Scientist: The target is mannose-6-phosphate isomerase from Bacteroidales.

Target sequence: MLIDDTFLDALACEAQASPRLRMNRDLRNSPEDGSQRMLNALEKGTKVPVHRHRGTSETQLLLRGKIDVMFFEGSGRETARLRLCRDEGRYGVDIPAGVWHSLEVIEPAVIFESKDGRYSPPSEEDVLALTFPEASTV

Starting minibinder: QFPPDLDPDEYLTEEDKEFTLKNADKDPEKMKKYLEERASIFGISPVRFYLIMMRFLEEATGDKSFFI

Backbone model:
Amino acid sequence: MLIDDTFLDALACEAQASPRLRMNRDLRNSPEDGSQRMLNALEKGTKVPVHRHRGTSETQLLLRGKIDVMFFEGSGRETARLRLCRDEGRYGVDIPAGVWHSLEVIEPAVIFESKDGRYSPPSEEDVLALTFPEASTV
Amino acid sequence: QFPPDLDPDEYLTEEDKEFTLKNADKDPEKMKKYLEERASIFGISPVRFYLIMMRFLEEATGDKSFFI
């Protein structure tokens, strides 16, 4: 399967039609794979709660668009914000296991995402009290 | 997969399902208020009720990108 602009356009169309304004494409061979690999098409307005992955680290590489990736303390305080934009030479982030994070879509985007462990459903303690990042004003 | 104790059929009314489809991940303040009211009926946290709603949304849309 070729991951080209035609493929990414189709995934972005699915994201636009989704009630969540985002769409996942699972690239695993099976749900039992020892790692996770996926594409996420992200539309402007999608909201991702602040969360962590305690058992896995995560790499995100930007294929299209522009996003901010934010990091937080367990209190909910934002401690860093990293703009991803290919035109600026800012291609991705590597997020250690247990780090609280989220993202904001600045321009409709597609990311490739890899996690170094099997999928595990989110637990209540790994989502901060429905804390959603504030939209960027600038 | 969500844990079995997050079964949407045990917690969600048809009204809850409709609200989730219309408002999930688009309107955080509306979602937060709704979750606080609904979760209190079951004596569970709003975050736990949110995970139940997200399991329903995954089943309804096929989208598994809850957390990135």
């Amino acid at each position: 399967m070729l991951i080209d602009d035609t493929f990414l356009d189709a995934l972005a169309c699915e994201a636009q039609a989704s009630p969540r304004l985002r769409m996942n494409r699972d690239l695993r061979n099976s749900p039992e794979d020892g790692s996770q690999r996926m594409l996420n098409a992200l539309e402007k307005g999608t909201k991702v709660p602040v969360h962590r992955h305690r058992g896995t680290s995560e790499t995100q590489l930007l294929l299209r668009g522009k996003i901010d990736v934010m990091f937080f303390e367990g209190s909910g305080r934002e401690t860093a914000r990293l703009r991803l934009c290919r035109d600026e030479g800012r291609y991705g982030v590597d997020i250690p296991a247990g780090v609280w994070h989220s993202l904001e879509v600045i321009e409709p985007a597609v990311i490739f995402e890899s996690k170094d462990g099997r999928y595990s459903p989110p637990s209540e303690e790994d989502v901060l009290a429905l804390t959603f990042p504030e939209a960027s004003t600038v | 997969q969500f844990p079995p104790d997050l079964d949407p059929d045990e917690y969600l009314t048809e009204e809850d399902k409709e609200f989730t489809l219309k408002n999930a991940d688009k309107d955080p303040e509306k979602m937060k208020k709704y979750l606080e009211e609904r979760a209190s009926i079951f004596g569970i946290s709003p975050v736990r009720f949110y995970l139940i709603m997200m399991r329903f949304l995954e089943e309804a849309t096929g989208d598994k990108s809850f957390f990135i």

Colleague: Every structure and outcome here is computed, and none has been measured.

Scientist: What do the binder mutations F2Y, D25A and D63Q do?

Colleague: Predicted binding is about the same, so the starting design remains the incumbent. A25 gives up salt bridges to the target's R20 and R22, and Q63 another to R20. Meanwhile Y2 reaches target P121 and Q63 adds a hydrogen bond to target N24, which may compensate.

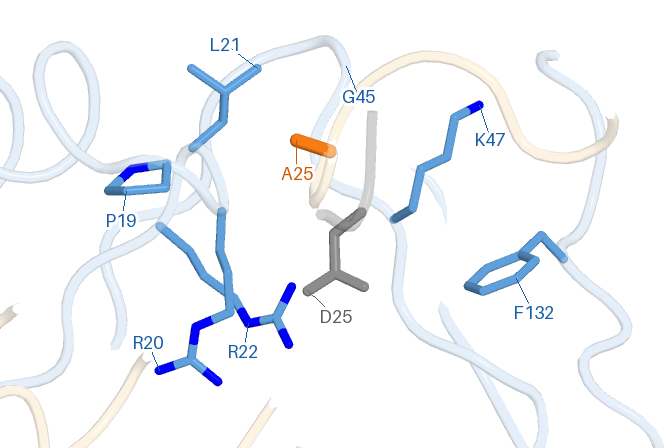
D25A near target R20, R22 and K47, with the old side chain gray, the new one orange and target residues blue. Each close-up shows one of several predicted models, with close polar atoms joined by dashes; the text counts only contacts that most of the models share.

Scientist: And P3A, D63E and S65Y?

Colleague: No real change in affinity is expected, and they are dropped. A3 loses target P121, but E63 preserves the salt bridge to target R20. Y65 trades backbone hydrogen bonds with the target's R20 and R22 for one with its Y119.

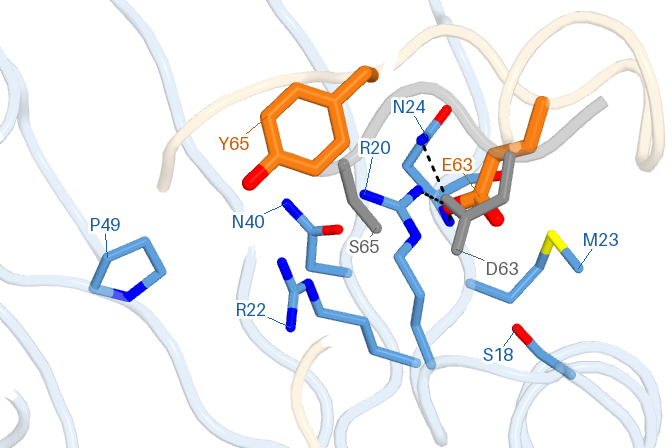
D63E and S65Y near target R20, R22, M23 and N24.

Scientist: What about Q1L, K32F and L57V?

Colleague: By the model, this mutant is about as likely to bind, so the incumbent stays. F32, in the binder's second helix, finds an aromatic partner in target F132, and V57 still touches target R20. Binder D63 loses its salt bridge, perhaps cancelling any gain.

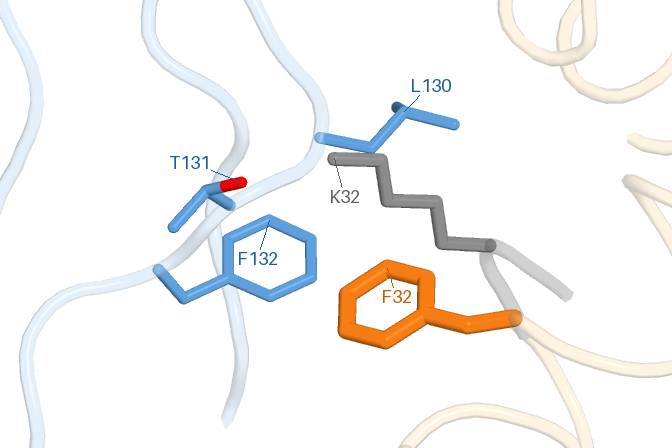
K32F near target L130, T131 and F132.

Scientist: How do A24S and L57E fare?

Colleague: Predicted binding holds steady, and neither is kept. Both new side chains touch target R20, and E57, in the binder's third helix, forms a salt bridge with it. That arginine already has the binder's D25 and D63 as partners, so another acid may add little.

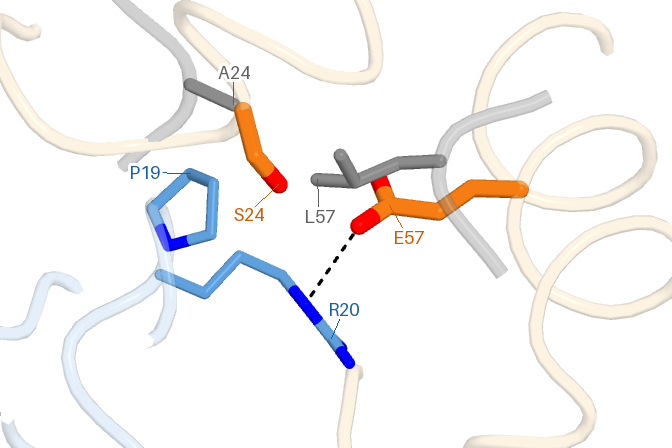
L57E and A24S near target P19 and R20.

Scientist: What happens with S65Y and I68N?

Colleague: They are expected to leave affinity much as it is, and the incumbent stands. Y65 spreads over the target's M38 and Y119 and hydrogen-bonds to its D26 and R28. N68, at the binder's tip, loses target L103 and the backbone bonds to H51 and H101. Gain and loss may balance.

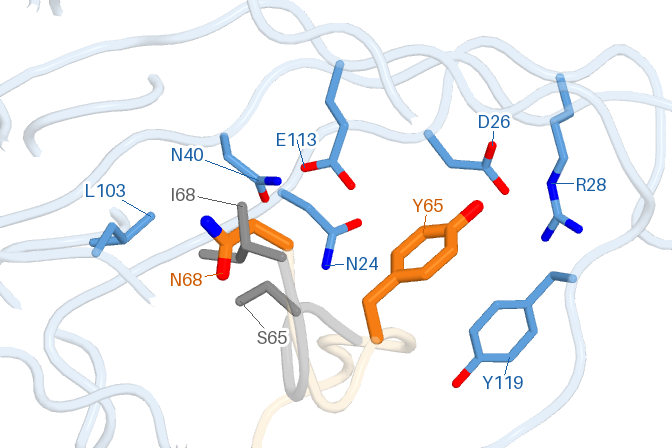
I68N and S65Y near target N24, D26, R28, N40 and L103.

Scientist: And P28A, L51W and D63K?

Colleague: This mutant is far less likely to bind, by the model, and is discarded. It has no reliable placement, so only the old contacts offer clues. Tryptophan may crowd the target's P122 to E124, where binder L51 sits. Lysine would replace an acid paired with target R20, and alanine a proline touching target K47. None can be singled out.

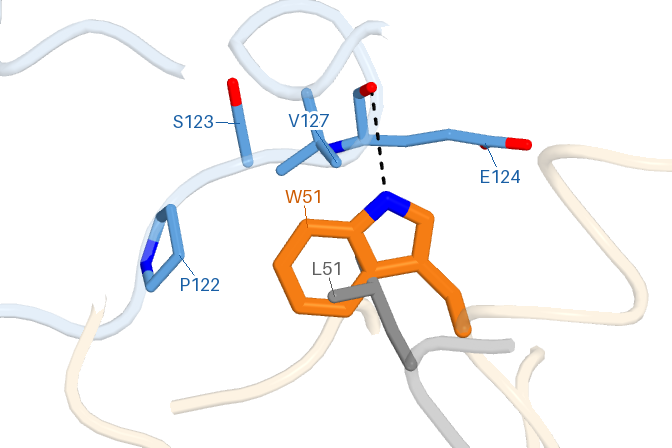
L51W near target P122, S123, E124 and V127.

Scientist: What does F66Y do alone?

Colleague: Predicted binding is essentially unchanged, so F66 stays. Y66, in the binder's tail, keeps the backbone hydrogen bonds to the target's R20 and R22, while its ring contact shifts from R20 to P122.

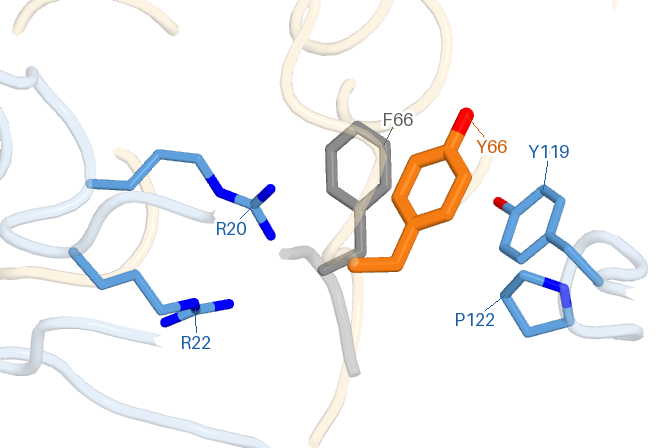
F66Y near target R20, R22, Y119 and P122.

Scientist: How about V47M and Y50M?

Colleague: The pair is expected to reduce affinity and is dropped. In the incumbent's third helix, V47 nestles against the target's E124, V127 and A129, and Y50 against its P49. The mutant's placement is too uncertain to read, but flexible methionines may fit less well than a compact branch and a flat ring.

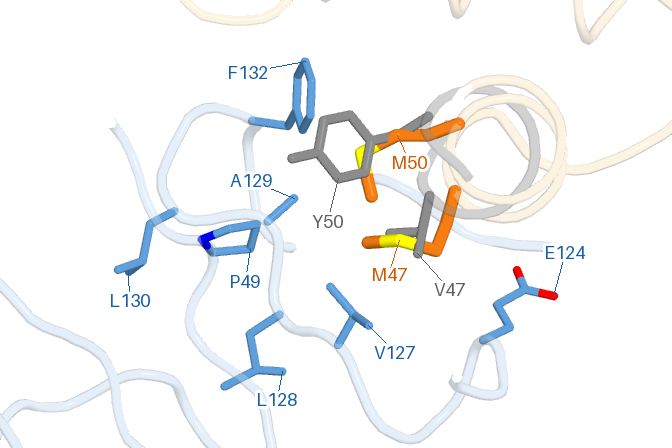
V47M and Y50M near target P49, E124, V127 and A129.

Scientist: What comes of L35A, A60V and K64M?

Colleague: Predicted binding is stronger, making this the new incumbent. M64's backbone hydrogen-bonds to target N24, which K64 only grazed. A35 brushes target L130, and binder K32 now lies against it too, perhaps because alanine leaves room. V60 has no lasting target contact, and the credit cannot be divided.

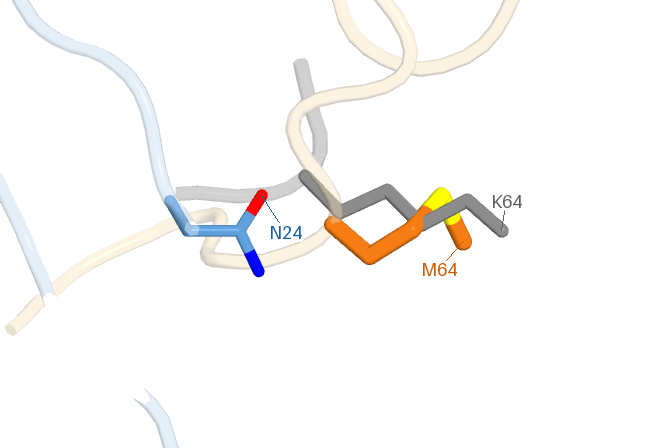
K64M near target N24.

Scientist: And K32R, S65A and F66H?

Colleague: The model finds binding about equally likely, so none carries forward. R32 touches target L130 as lysine did, while A65 loses target N24. H66 hydrogen-bonds to the target's R22 and E113 but leaves P122, apparently an even exchange of nonpolar for polar contact.

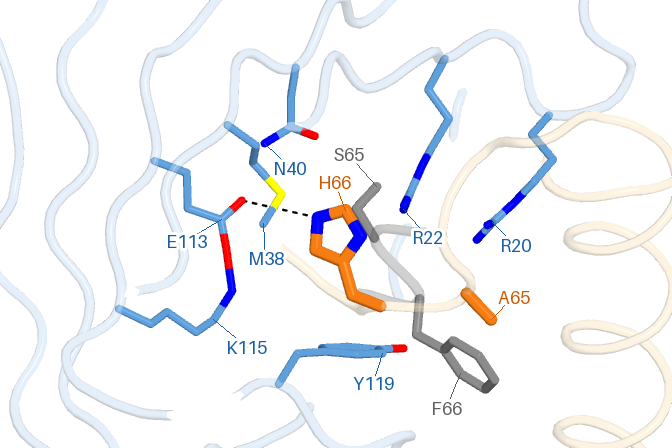
F66H and S65A near target R22, M38, E113 and Y119.

Scientist: What about L6Y, K26R and M64N?

Colleague: Together they are expected to enhance affinity, and this mutant becomes the incumbent. Where L6 had no regular partner, Y6 lies against target S123 and hydrogen-bonds to the backbone of E124. N64 moves from target N24 to Y119, and R26 touches the target less than lysine did. The tyrosine is a plausible contributor, but is not isolated.

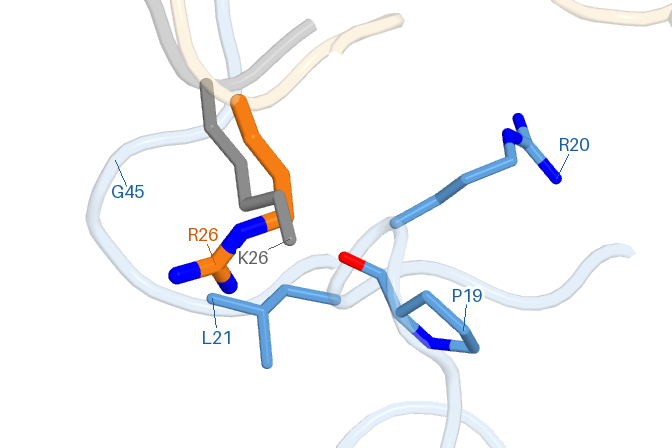
K26R near target P19, R20 and L21.

Scientist: How do L57D and E58K fare?

Colleague: Predicted binding is much weaker, and both are dropped. D57 gains a salt bridge to target R20, but K58 loses the glutamate's hydrogen bond to target Y119 and puts positive charge near target R22. Repulsion is a likely cause, since glutamate was tolerated at 57, though the shorter aspartate could also destabilize the helix.

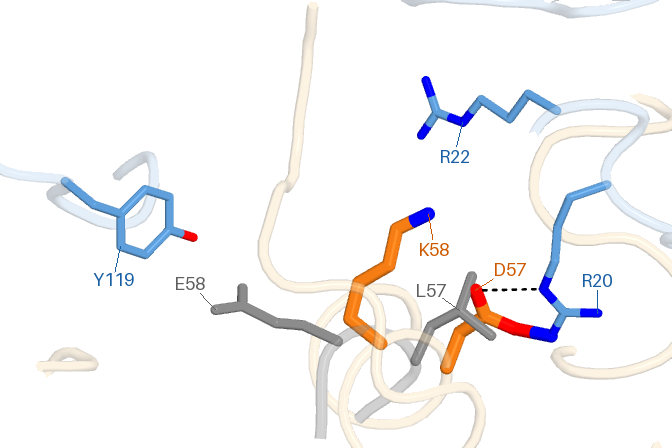
E58K and L57D near target R20, R22 and Y119.

Scientist: What does F66Y do in this incumbent?

Colleague: Here it is expected to reduce affinity, so it is not kept. Y66 retains the backbone bond to target R22 and touches the target's Y119 and P122. However, binder E58 loses Y119 and binder R55 loses target P121, so the tyrosine may be displacing useful contacts.

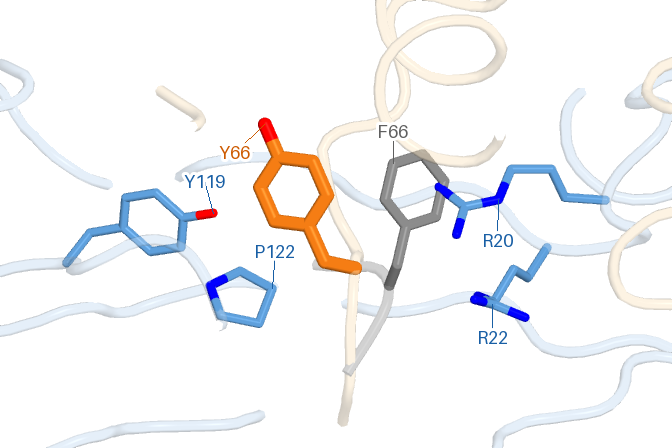
F66Y near target R22, Y119 and P122.

Scientist: And R26E, A35L and V47R?

Colleague: By the model, this mutant is less likely to bind, and the incumbent holds. R47 hydrogen-bonds to the target's backbone at V127 and L128 but gives up valine's contacts with A129 and L130. L35 reaches target F132, while E26 has no stable partner. As with methionine, a long side chain at 47 may fit poorly, though neither was tried alone.

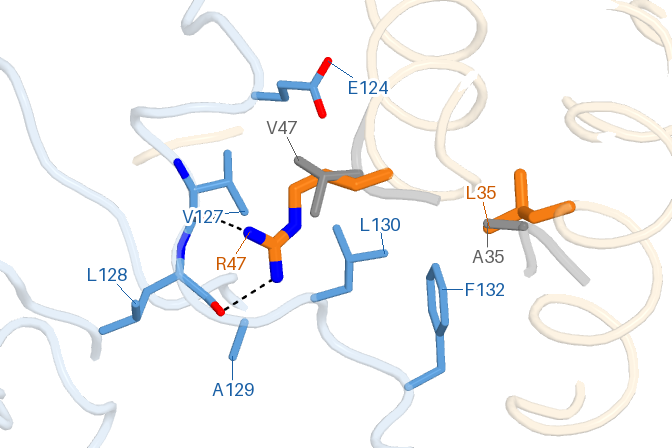
V47R and A35L near target V127, A129, L130 and F132.

Scientist: What happens with K32E?

Colleague: Predicted binding weakens, so lysine stays. E32 still touches target L130 and even adds a hydrogen bond to T131, while binder V47 loses target A129. These contacts explain little. Phenylalanine and arginine appeared at 32 without an overall penalty, so negative charge may be the problem.

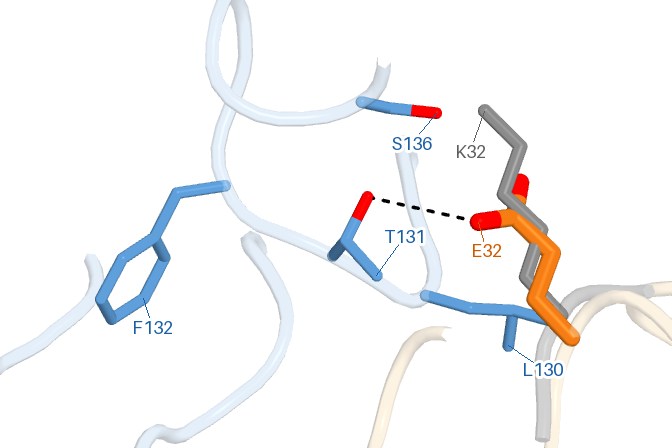
K32E near target L130, T131 and F132.

Scientist: How about Y6R, R26S and I68H?

Colleague: They are expected to reduce affinity sharply and are discarded. R6 loses the tyrosine's hold on the target's S123 and E124, and S26 makes only glancing contacts. H68 hydrogen-bonds to the target's N40 and E113 but leaves its nonpolar L42 and L103. Either loss could matter, although an earlier mutant tolerated polar N68 alongside S65Y.

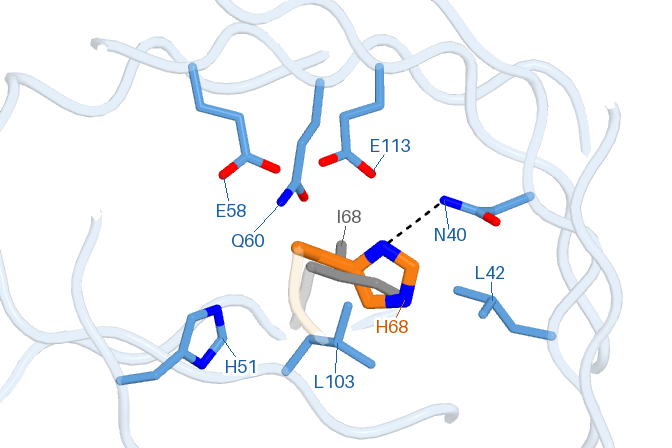
I68H near target N40, L42, L103 and E113.

Scientist: What does M54Q do?

Colleague: The model makes this mutant more likely to bind, and it takes over as incumbent. M54, in the third helix, had no consistent target contact, whereas Q54 hydrogen-bonds to target R20 through both side chain and backbone. An amide suits arginine's hydrogen-bond donors, which probably explains the gain. Binder D25 also recovers bonds to the target's R22 and K47.

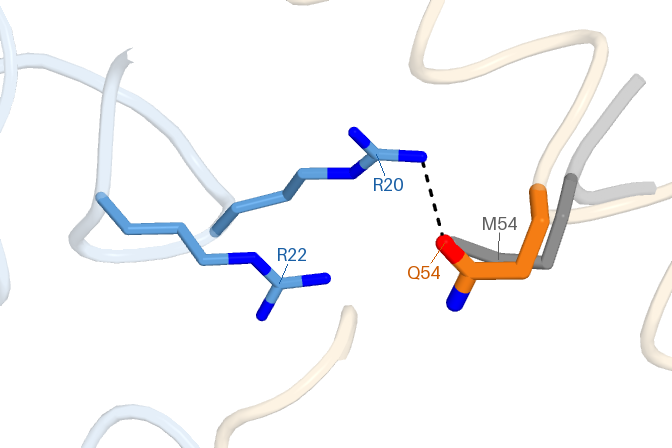
M54Q near target R20 and R22.

Scientist: And K33A with F66Y?

Colleague: Predicted binding is stronger, and both carry forward. A33, like K33, stays off the target, and Y66 keeps phenylalanine's contacts with the target's R22 and P122. The binder's F67 and I68 gain backbone hydrogen bonds to the target's H51 and H53, respectively, so the tail may sit better. F66Y alone never helped, so K33A or the changed background may matter.

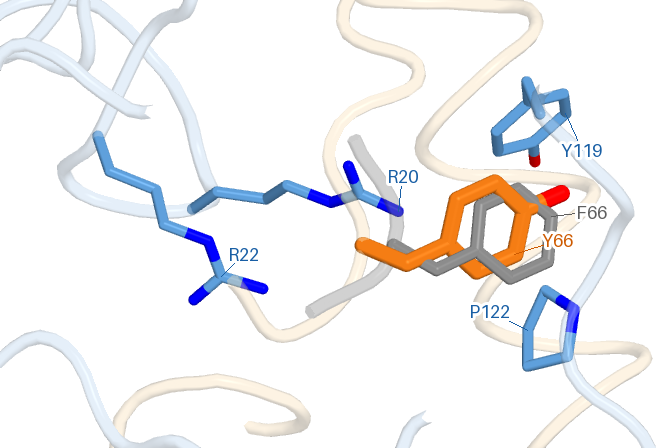
F66Y near target R20, R22 and P122.

Scientist: Which design is best overall?

Colleague: That mutant, with far stronger predicted binding than the start and a confidently modelled interface. It carries L6Y, K26R, K33A, L35A, M54Q, A60V, K64N and F66Y.

Final sequence: QFPPDYDPDEYLTEEDKEFTLKNADRDPEKMKAYAEERASIFGISPVRFYLIMQRFLEEVTGDNSYFI

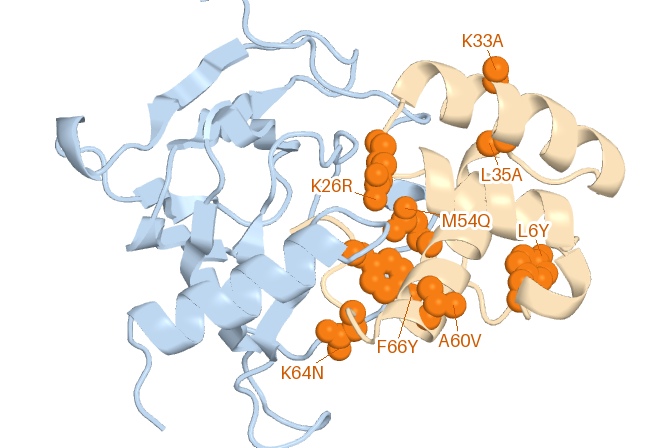
The final complex, with the target pale blue, the binder pale orange and side chains that differ from the start as orange spheres.

Scientist: So what does this target want from a binder?

Colleague: Around the target's R20 and R22, the predictions favor acids and hydrogen-bond acceptors: binder D25, D63 and especially Q54, the only gain isolated to one mutation. Over the target's P49 and its stretch from P122 to F132, they favor keeping compact V47, aromatic Y50 and aliphatic L51, with K32 alongside. In the tail, they favor rings at 66 and 67 against target P122, nonpolar I68 against target L103, and backbone bonds to the target's R22, H51, H53 and H101.

They disfavor glutamate at binder position 32. Less certainly, because these came with other mutations, they argue against lysine at 58 or 63, long side chains at 47, tryptophan at 51, and arginine at 6 with histidine at 68. An added hydrogen bond or salt bridge often brings no predicted gain when existing contacts are lost.